Reading a mixed surface: a nanobody against GDP-mannose pyrophosphatase

Some protein surfaces are easy to describe: a greasy pocket, or a patch of one charge. This one is neither. The target is a GDP-mannose pyrophosphatase from an Acidobacteriota bacterium, an enzyme that breaks down the sugar nucleotide GDP-mannose. The site combines an exposed strand, a short helix lined with small and greasy side chains, and a scatter of acidic residues with an arginine among them. A binder has to bury oily surface in one spot and answer charge a few atoms away, without putting either kind of side chain in the wrong place.

The binder is a nanobody, a single antibody domain that makes contact mainly through three loops, CDR1, CDR2 and CDR3. Residues are numbered sequentially along each chain as shown. The structures here are computed models, and the effects on binding are a prediction model's plausible estimates; nothing was measured.

Target sequence: MRSWRRHSSETLFRHRLFELRRELHASGEGGDRREALVLDAPRWVNIVPVLADGSVVLVRQWRFGIGAPTLELPGGMVEPGEEPALAAARELEEETGYRAGVLELLGEVEPNPAFLSNRCATYLASELVKIGEPAGDGWEEIVVETARREELSALVAAGEIRHALVVAALYLWEVAPRP

Starting nanobody: QVQLQESGGGLVQAGGSLRLSCAASERTFRLLAMGWFRQGPGKEREFAAAIIGIEGFTYYADSVKGRFTISRDNDKNTVYLQMNSLKPDDTAVYYCAASRRIRLGGLPDPKEYDYWGQGTQVTVSS

Predicted starting complex, target first:
Amino acid sequence: MRSWRRHSSETLFRHRLFELRRELHASGEGGDRREALVLDAPRWVNIVPVLADGSVVLVRQWRFGIGAPTLELPGGMVEPGEEPALAAARELEEETGYRAGVLELLGEVEPNPAFLSNRCATYLASELVKIGEPAGDGWEEIVVETARREELSALVAAGEIRHALVVAALYLWEVAPRP
Amino acid sequence: QVQLQESGGGLVQAGGSLRLSCAASERTFRLLAMGWFRQGPGKEREFAAAIIGIEGFTYYADSVKGRFTISRDNDKNTVYLQMNSLKPDDTAVYYCAASRRIRLGGLPDPKEYDYWGQGTQVTVSS
């Protein structure tokens, strides 16, 4: 399989959510060249928050990308200079009002390596304490819901859970090593 | 499964320096909590140094503060412990350890690390 190296890049658009780049890639000494578009996005996290009774905390919120509400795990962007585990704890608290005592890395995926440069880390959050209500950005309403772990597969099968990174997180949890 | 392999131990005179290395077999290495622990003759395993997260926050036991420096190379999946101004009391088997778990509001504790190397002997002679 040929390896490609980025030879040059040009920023086409910059936003806090991502930087769109046009990149020129080259392969070996043969002079093959390919243009690629890359969305350079921040690292993302999502969280599987498990209550003492084994229930999983979910959020329902409007998603502008598809124009509809979705049922999801809590999650968000890692801020500059922020540790992914701390970002996970922060996002959980902001979106659900739960504070975690322990975070366990379940894994990391590449959301769409065809054109996204970023990664999403999934954390299992336990020892949860309810400390308040969700703190939205003033425009978003976030509805906190729970489901038992055994119900999650049915929610995926029924199309209630359809966010690709949420499905990936649930699979990482299913395959995680058990102590 | 995280596999850890230490190297760089040996015999050194008091006041000397050694650098330990710990290579990890983990794709998400940069997200792990990594640490060095040591066990002296007839003693329990004790914390020496830790480096946590992508930003690399470091923690040190009081007994090594100012003399030991933990660092890492994410490209090589390797953690280092630079040990300067070594004393005979630093003689121990040094273990590299890793954890996928982070307890918020706690100090590093060997019981919280799930993956351990086999250890490398450091002997400091007077």

On the target, the strand runs from A100 to G107, and the helix contributes P84, A85, L86 and A89. E83 sits at the edge of the helix, with R43 and E127 in nearby loops. In the starting model, the nanobody's CDR3 lay along the strand, with R100, I102 and L104 pairing backbone to backbone with the target's L105, L103 and G101. R103 formed a salt bridge with E127. CDR2 covered the area around E83 and P84, and CDR1 reached toward L105 and E108.

Each variant below was compared with the parent sequence, meaning the best design up to that point.

1. The first variant carried R101Q, in CDR3, and it ranked better than the starting design, so it became the parent sequence. R101 had rested against the target's E104 without a recorded salt bridge. Q101 settled against V102 instead. A plausible reason is that a neutral side chain, shorter than arginine, lies more comfortably beside a small greasy residue than a full positive charge does.

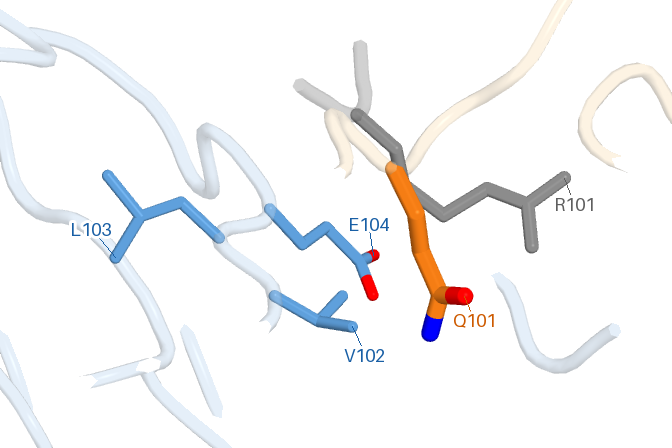
Close-up of R101Q near V102, L103 and E104, with the old side chain in gray, the new one in orange and the target's residues in blue. These views use one predicted model apiece and draw its polar contacts as dashes; the discussion ignores those that don't recur across predictions.

2. The next variant combined L31Q in CDR1 with R103K and L104H in CDR3. It ranked far worse, and the parent sequence stayed in place. In the parent, L31 packed on the target's L105, R103 held its salt bridge with E127, and L104 touched A100 and L103 while pairing with G101 through the backbone. The model could not place the variant with confidence, so there are no new contacts to read. Two greasy residues had become polar and an arginine had become a lysine, and the result cannot be pinned on any one of them.

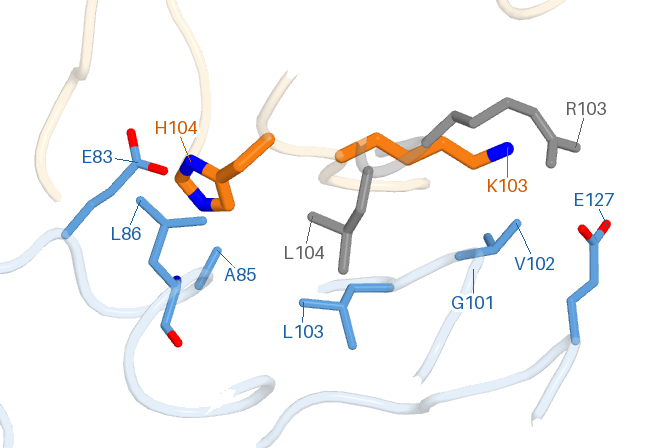
L104H and R103K, laid onto the parent's pose, near E83, A85, L86, G101, V102, L103 and E127.

3. L104F was tried alone, and it scored far below the parent sequence, which was kept. L104 sat in CDR3 against A100 and L103, with its backbone paired to G101. With phenylalanine there, the model gave no reliable placement. Both side chains are greasy, so polarity is not the issue; the likelier problem is that the bulkier ring did not fit this particular version of the interface.

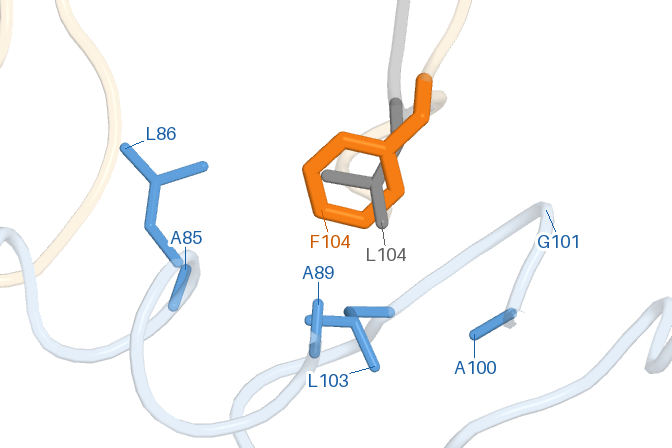
Close-up of L104F near A85, L86, A89, A100, G101 and L103.

4. I54V, in CDR2, made essentially no difference to the ranking, and the parent sequence carried on unchanged. I54 had packed on the target's L105 and E108, while the slightly smaller V54 kept only the contact with E108. Trading one greasy side chain for a close relative changes little chemically, which fits the flat result.

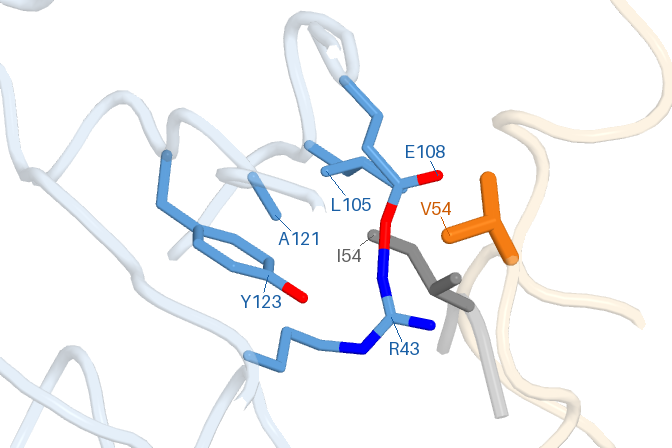
Close-up of I54V near R43, L105, E108, A121 and Y123.

5. E55D, one position along in CDR2, was also predicted to bind about as well as the parent sequence, and it was not carried forward. E55 packed on R43 and P84 and formed a salt bridge with R43. The shorter D55 lost the packing but kept the salt bridge. Keeping the negative charge opposite R43 may be what held the ranking steady.

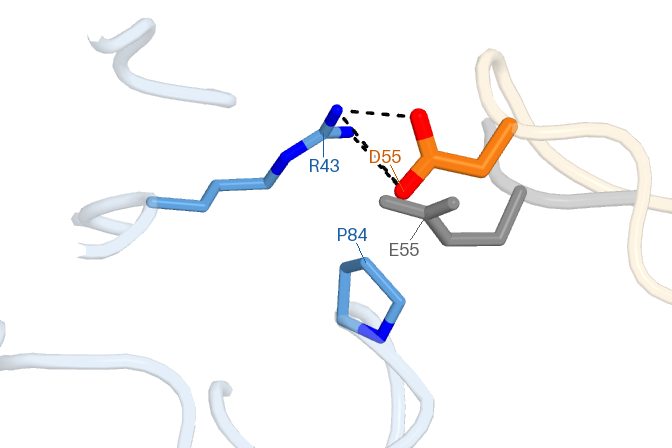
Close-up of E55D near R43 and P84.

6. F57Y, still in CDR2, came out level with the parent sequence, which again stayed as it was. F57 lay against E83 and P84, and Y57 did the same. The tyrosine also formed a hydrogen bond to the backbone of the target's E82. That extra bond brought no predicted gain, perhaps because it sits at the exposed rim, where water can satisfy the same groups.

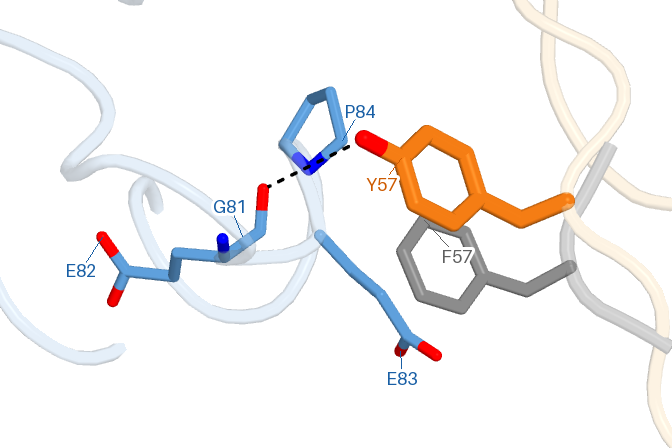
Close-up of F57Y near G81, E82, E83 and P84.

7. R103Q, in CDR3, was far less likely to bind, by the model, and was dropped. R103 was the partner of E127 in a salt bridge. Glutamine is polar but carries no charge, so it cannot replace that pairing, and the model no longer found a confident arrangement for the complex. Losing the positive charge is the simplest explanation.

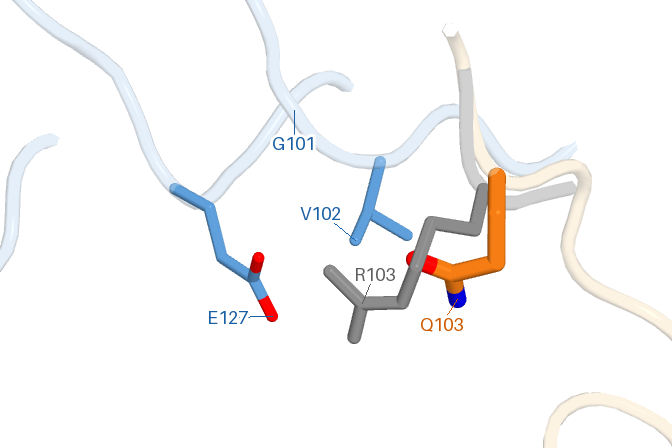
Close-up of R103Q near G101, V102 and E127.

8. R103S tested the same position with a much smaller residue, and it too underperformed badly in silico, leaving the parent sequence in place. Serine is neutral like glutamine, and shorter. Once more the salt bridge with E127 had no replacement and the predicted interface lost its definition. Two quite different neutral side chains gave the same result, which strengthens the case for charge.

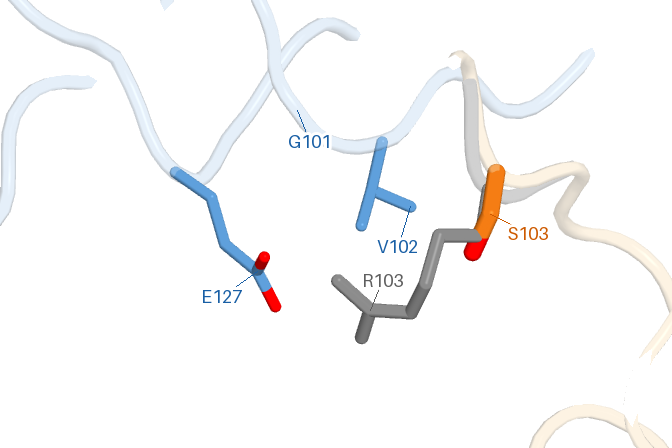
Close-up of R103S near G101, V102 and E127.

9. I54T returned to CDR2, and this variant outranked the parent sequence and replaced it. I54 had packed on L105 and E108; at T54 the recorded contact was a backbone hydrogen bond to E83. The whole pose shifted. L32 now packed on L103, and E55 gained both packing and a backbone hydrogen bond at E83, while L31 lost L105, Y59 lost its hydrogen bond to E83 and R100 lost its contact with E104. Threonine is close to valine in size, and valine had changed nothing here, so the polar hydroxyl may be what matters.

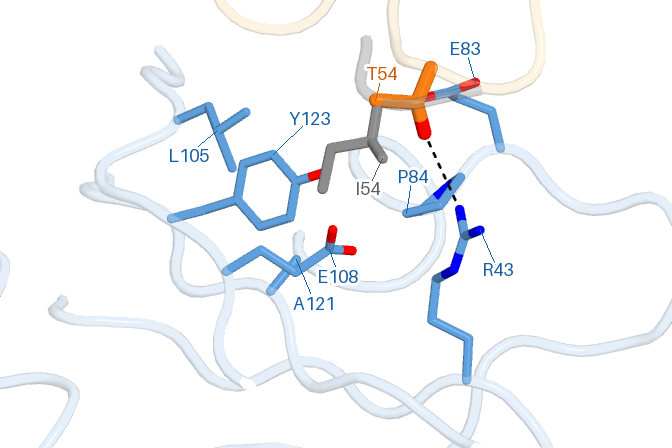
Close-up of I54T near R43, E83, P84, L105, E108, A121 and Y123.

10. Three substitutions came together next: F29Y in CDR1, F57E in CDR2 and L104F in CDR3. The variant was predicted to strengthen binding and became the new parent sequence. Y29 packed on L105, which F29 had scarcely reached. E57 kept its contact with L86 but gave up the one with E83. F104 widened its contact from L86 alone to L86, A89 and L103, and paired with G101 through the backbone. L32 moved from L103 to L105 and Y123, R103 added packing on V102, and E55 lost its packing on E83. L104F had failed alone in an earlier parent, so its success here depended on context, whether the changed pose or its companions. The trial cannot divide the credit.

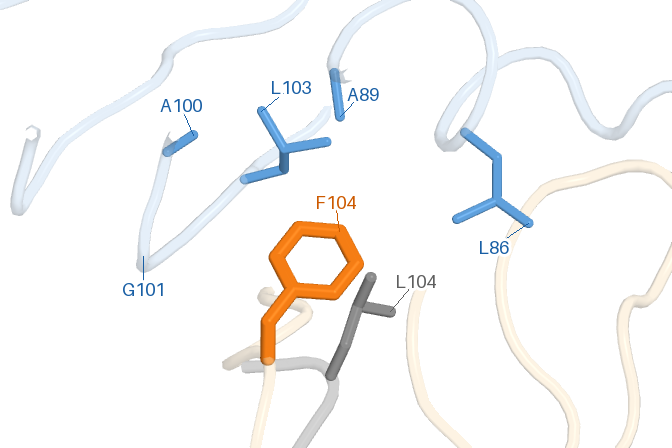
Close-up of L104F near L86, A89, A100, G101 and L103.

11. The variant with E57F, I102M and F104W ranked far worse, and the parent sequence held. Many contacts survived on paper. M102 kept the backbone pairing with L103, and W104 still packed on L86 and L103, touched G101 and gained a hydrogen bond to the backbone of A100. However, W104 lost A89 and the backbone pairing with G101, F57 moved from L86 to E83, and L32 swapped L105 and Y123 for L103. R100 also picked up E104. These shifts hardly account for so large a drop, and the three changes cannot be separated.

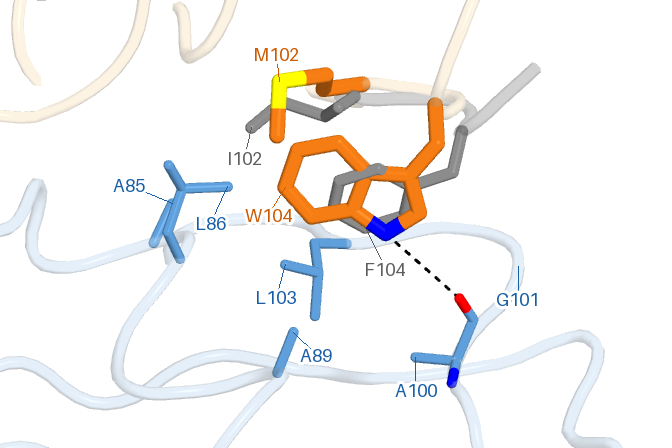
Close-up of F104W and I102M near A85, L86, A89, A100, G101 and L103.

12. E55Q, in CDR2, scored below the parent sequence and was set aside. This is an unusually clean comparison. E55 and Q55 both packed on P84, and both made a backbone hydrogen bond to E83. What disappeared was the salt bridge with R43. Glutamine is nearly the same size as glutamate but neutral, so the lost charge is the probable cause.

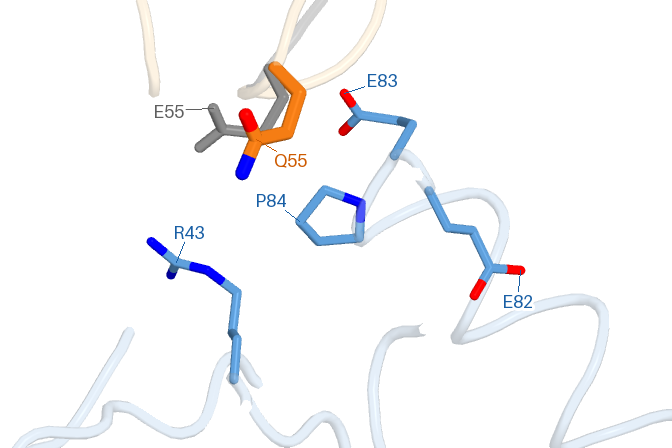
Close-up of E55Q near R43, E82, E83 and P84.

13. G53D, also in CDR2, was predicted to weaken binding severely, so the parent sequence remained. G53 only grazed E83 and A85, and having no side chain it took up almost no room. Aspartate adds both bulk and a negative charge close to the target's own acidic E83. Either could explain why the model lost confidence in the complex.

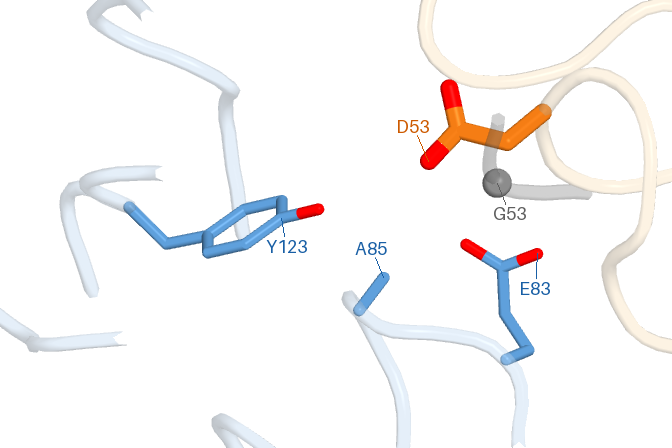
G53D, laid onto the parent's pose, near E83, A85 and Y123.

14. E55D was tried again, now in the newer parent, and again the two were nearly indistinguishable in the ranking; the parent sequence was kept. D55 preserved the salt bridge with R43, the backbone hydrogen bond to E83 and the packing on P84, although its charge now lay close to that of E83. Set beside E55Q, this suggests that the acid matters more here than its exact length.

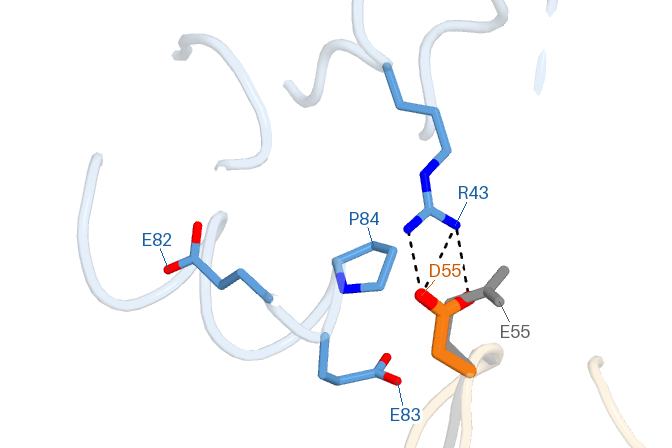
Close-up of E55D in the newer parent near R43, E82, E83 and P84.

15. F104Y, in CDR3, fell far below the parent sequence and was rejected. F104 packed on L86, A89 and L103 and paired with G101 through the backbone. Tyrosine has the same ring plus one hydroxyl, yet no confident complex was predicted. A polar group pushed in among greasy neighbors is a reasonable suspect.

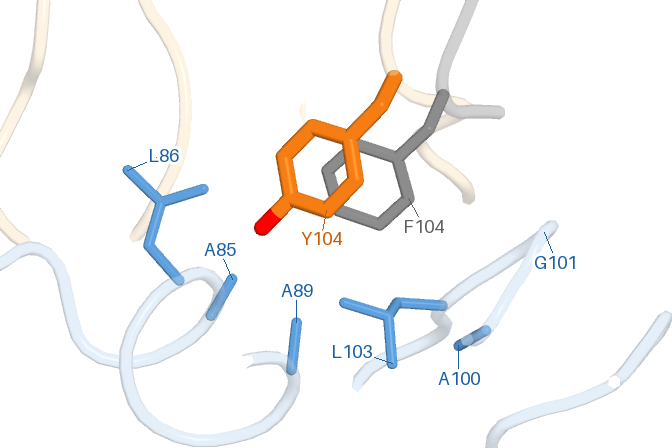
Close-up of F104Y near A85, L86, A89, A100, G101 and L103.

16. A variant joining E55D in CDR2 with R100K and I102P in CDR3 was much less likely to bind, by the model, and the parent sequence stayed. E55D had just proved harmless by itself in this same parent, so suspicion falls on the other two or on the combination. R100 made only light contact with L103, E104 and L105, and lysine keeps its positive charge. I102 paired with L103 through the backbone, and proline's rigid ring is generally a poor match for strand-like pairing. That makes I102P the likelier culprit, though not a proven one.

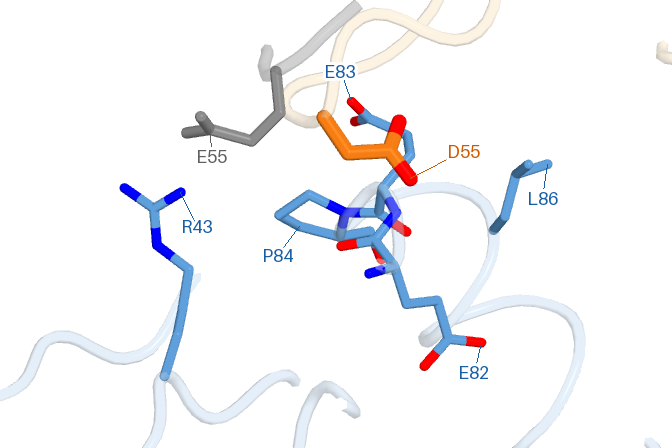
E55D, laid onto the parent's pose, near R43, E82, E83, P84 and L86.

17. T54A, in CDR2, ranked worse than the parent sequence and was not adopted. The backbone hydrogen bond to E83 was present with either residue, so the listed contacts do not explain the drop. Alanine lacks threonine's hydroxyl and some of its bulk, and one of those may contribute something the contacts miss.

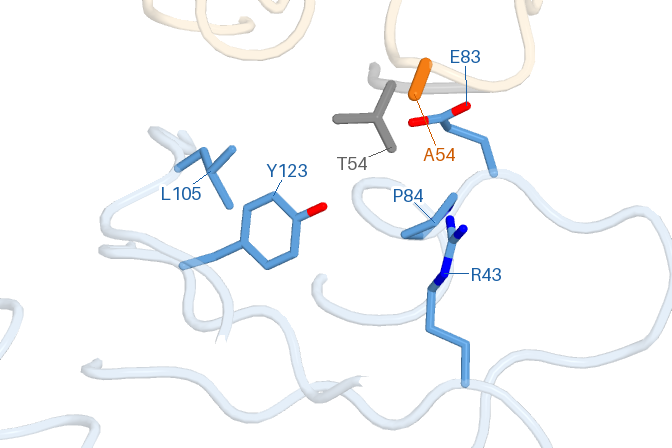
Close-up of T54A near R43, E83, P84, L105 and Y123.

The best design overall was therefore the parent sequence that emerged from the tenth variant. It differs from the starting nanobody by F29Y, I54T, F57E, R101Q and L104F, and it ranked far better than that starting point, with a confidently predicted interface.

Final nanobody: QVQLQESGGGLVQAGGSLRLSCAASERTYRLLAMGWFRQGPGKEREFAAAIIGTEGETYYADSVKGRFTISRDNDKNTVYLQMNSLKPDDTAVYYCAASRQIRFGGLPDPKEYDYWGQGTQVTVSS

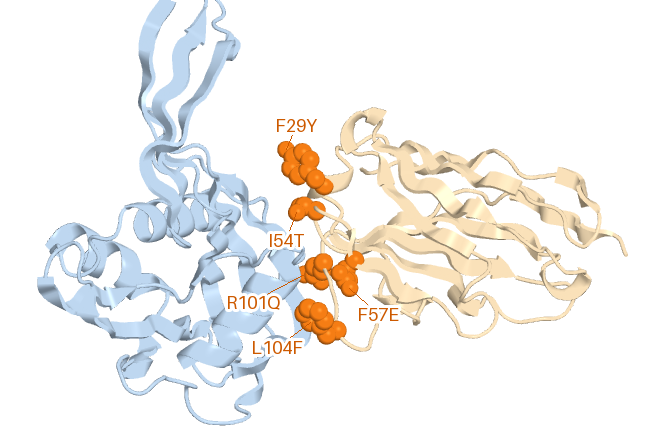
The whole final complex, with the target in pale blue, the nanobody in pale orange and the side chains that differ from the start as orange spheres.

What does this target want from a binder? The predictions favor a CDR3 that lies along the strand, with I102 and F104 pairing through the backbone with L103 and G101. Position 103 should be arginine, facing E127: both neutral replacements failed alone, while lysine was seen only in a failed combination. Position 104 wants a greasy side chain against L86, A89 and L103. Phenylalanine served well in the final setting but not in an earlier one, tyrosine failed alone, and tryptophan and histidine appeared only in combinations that failed. At position 101, neutral glutamine was favored over arginine.

In CDR2, position 55 needs a negative charge for R43, and aspartate did as well as glutamate. Position 54 favored threonine over isoleucine and alanine, position 53 is best left as glycine, and glutamate at 57 is acceptable, though its own contribution is unknown. In CDR1, Y29 and L32 cover greasy surface around L105, but Y29 was never tested alone and L32 was never changed.

The predictions also suggest what to avoid: losing the charge at 55 or 103, adding an acid beside E83 at position 53, putting a hydroxyl on the ring at 104, and, more tentatively, placing proline where CDR3 pairs with the strand. The broader lesson is that a substitution's value depends on its surroundings, so one that fails early may deserve a second trial once the interface has changed.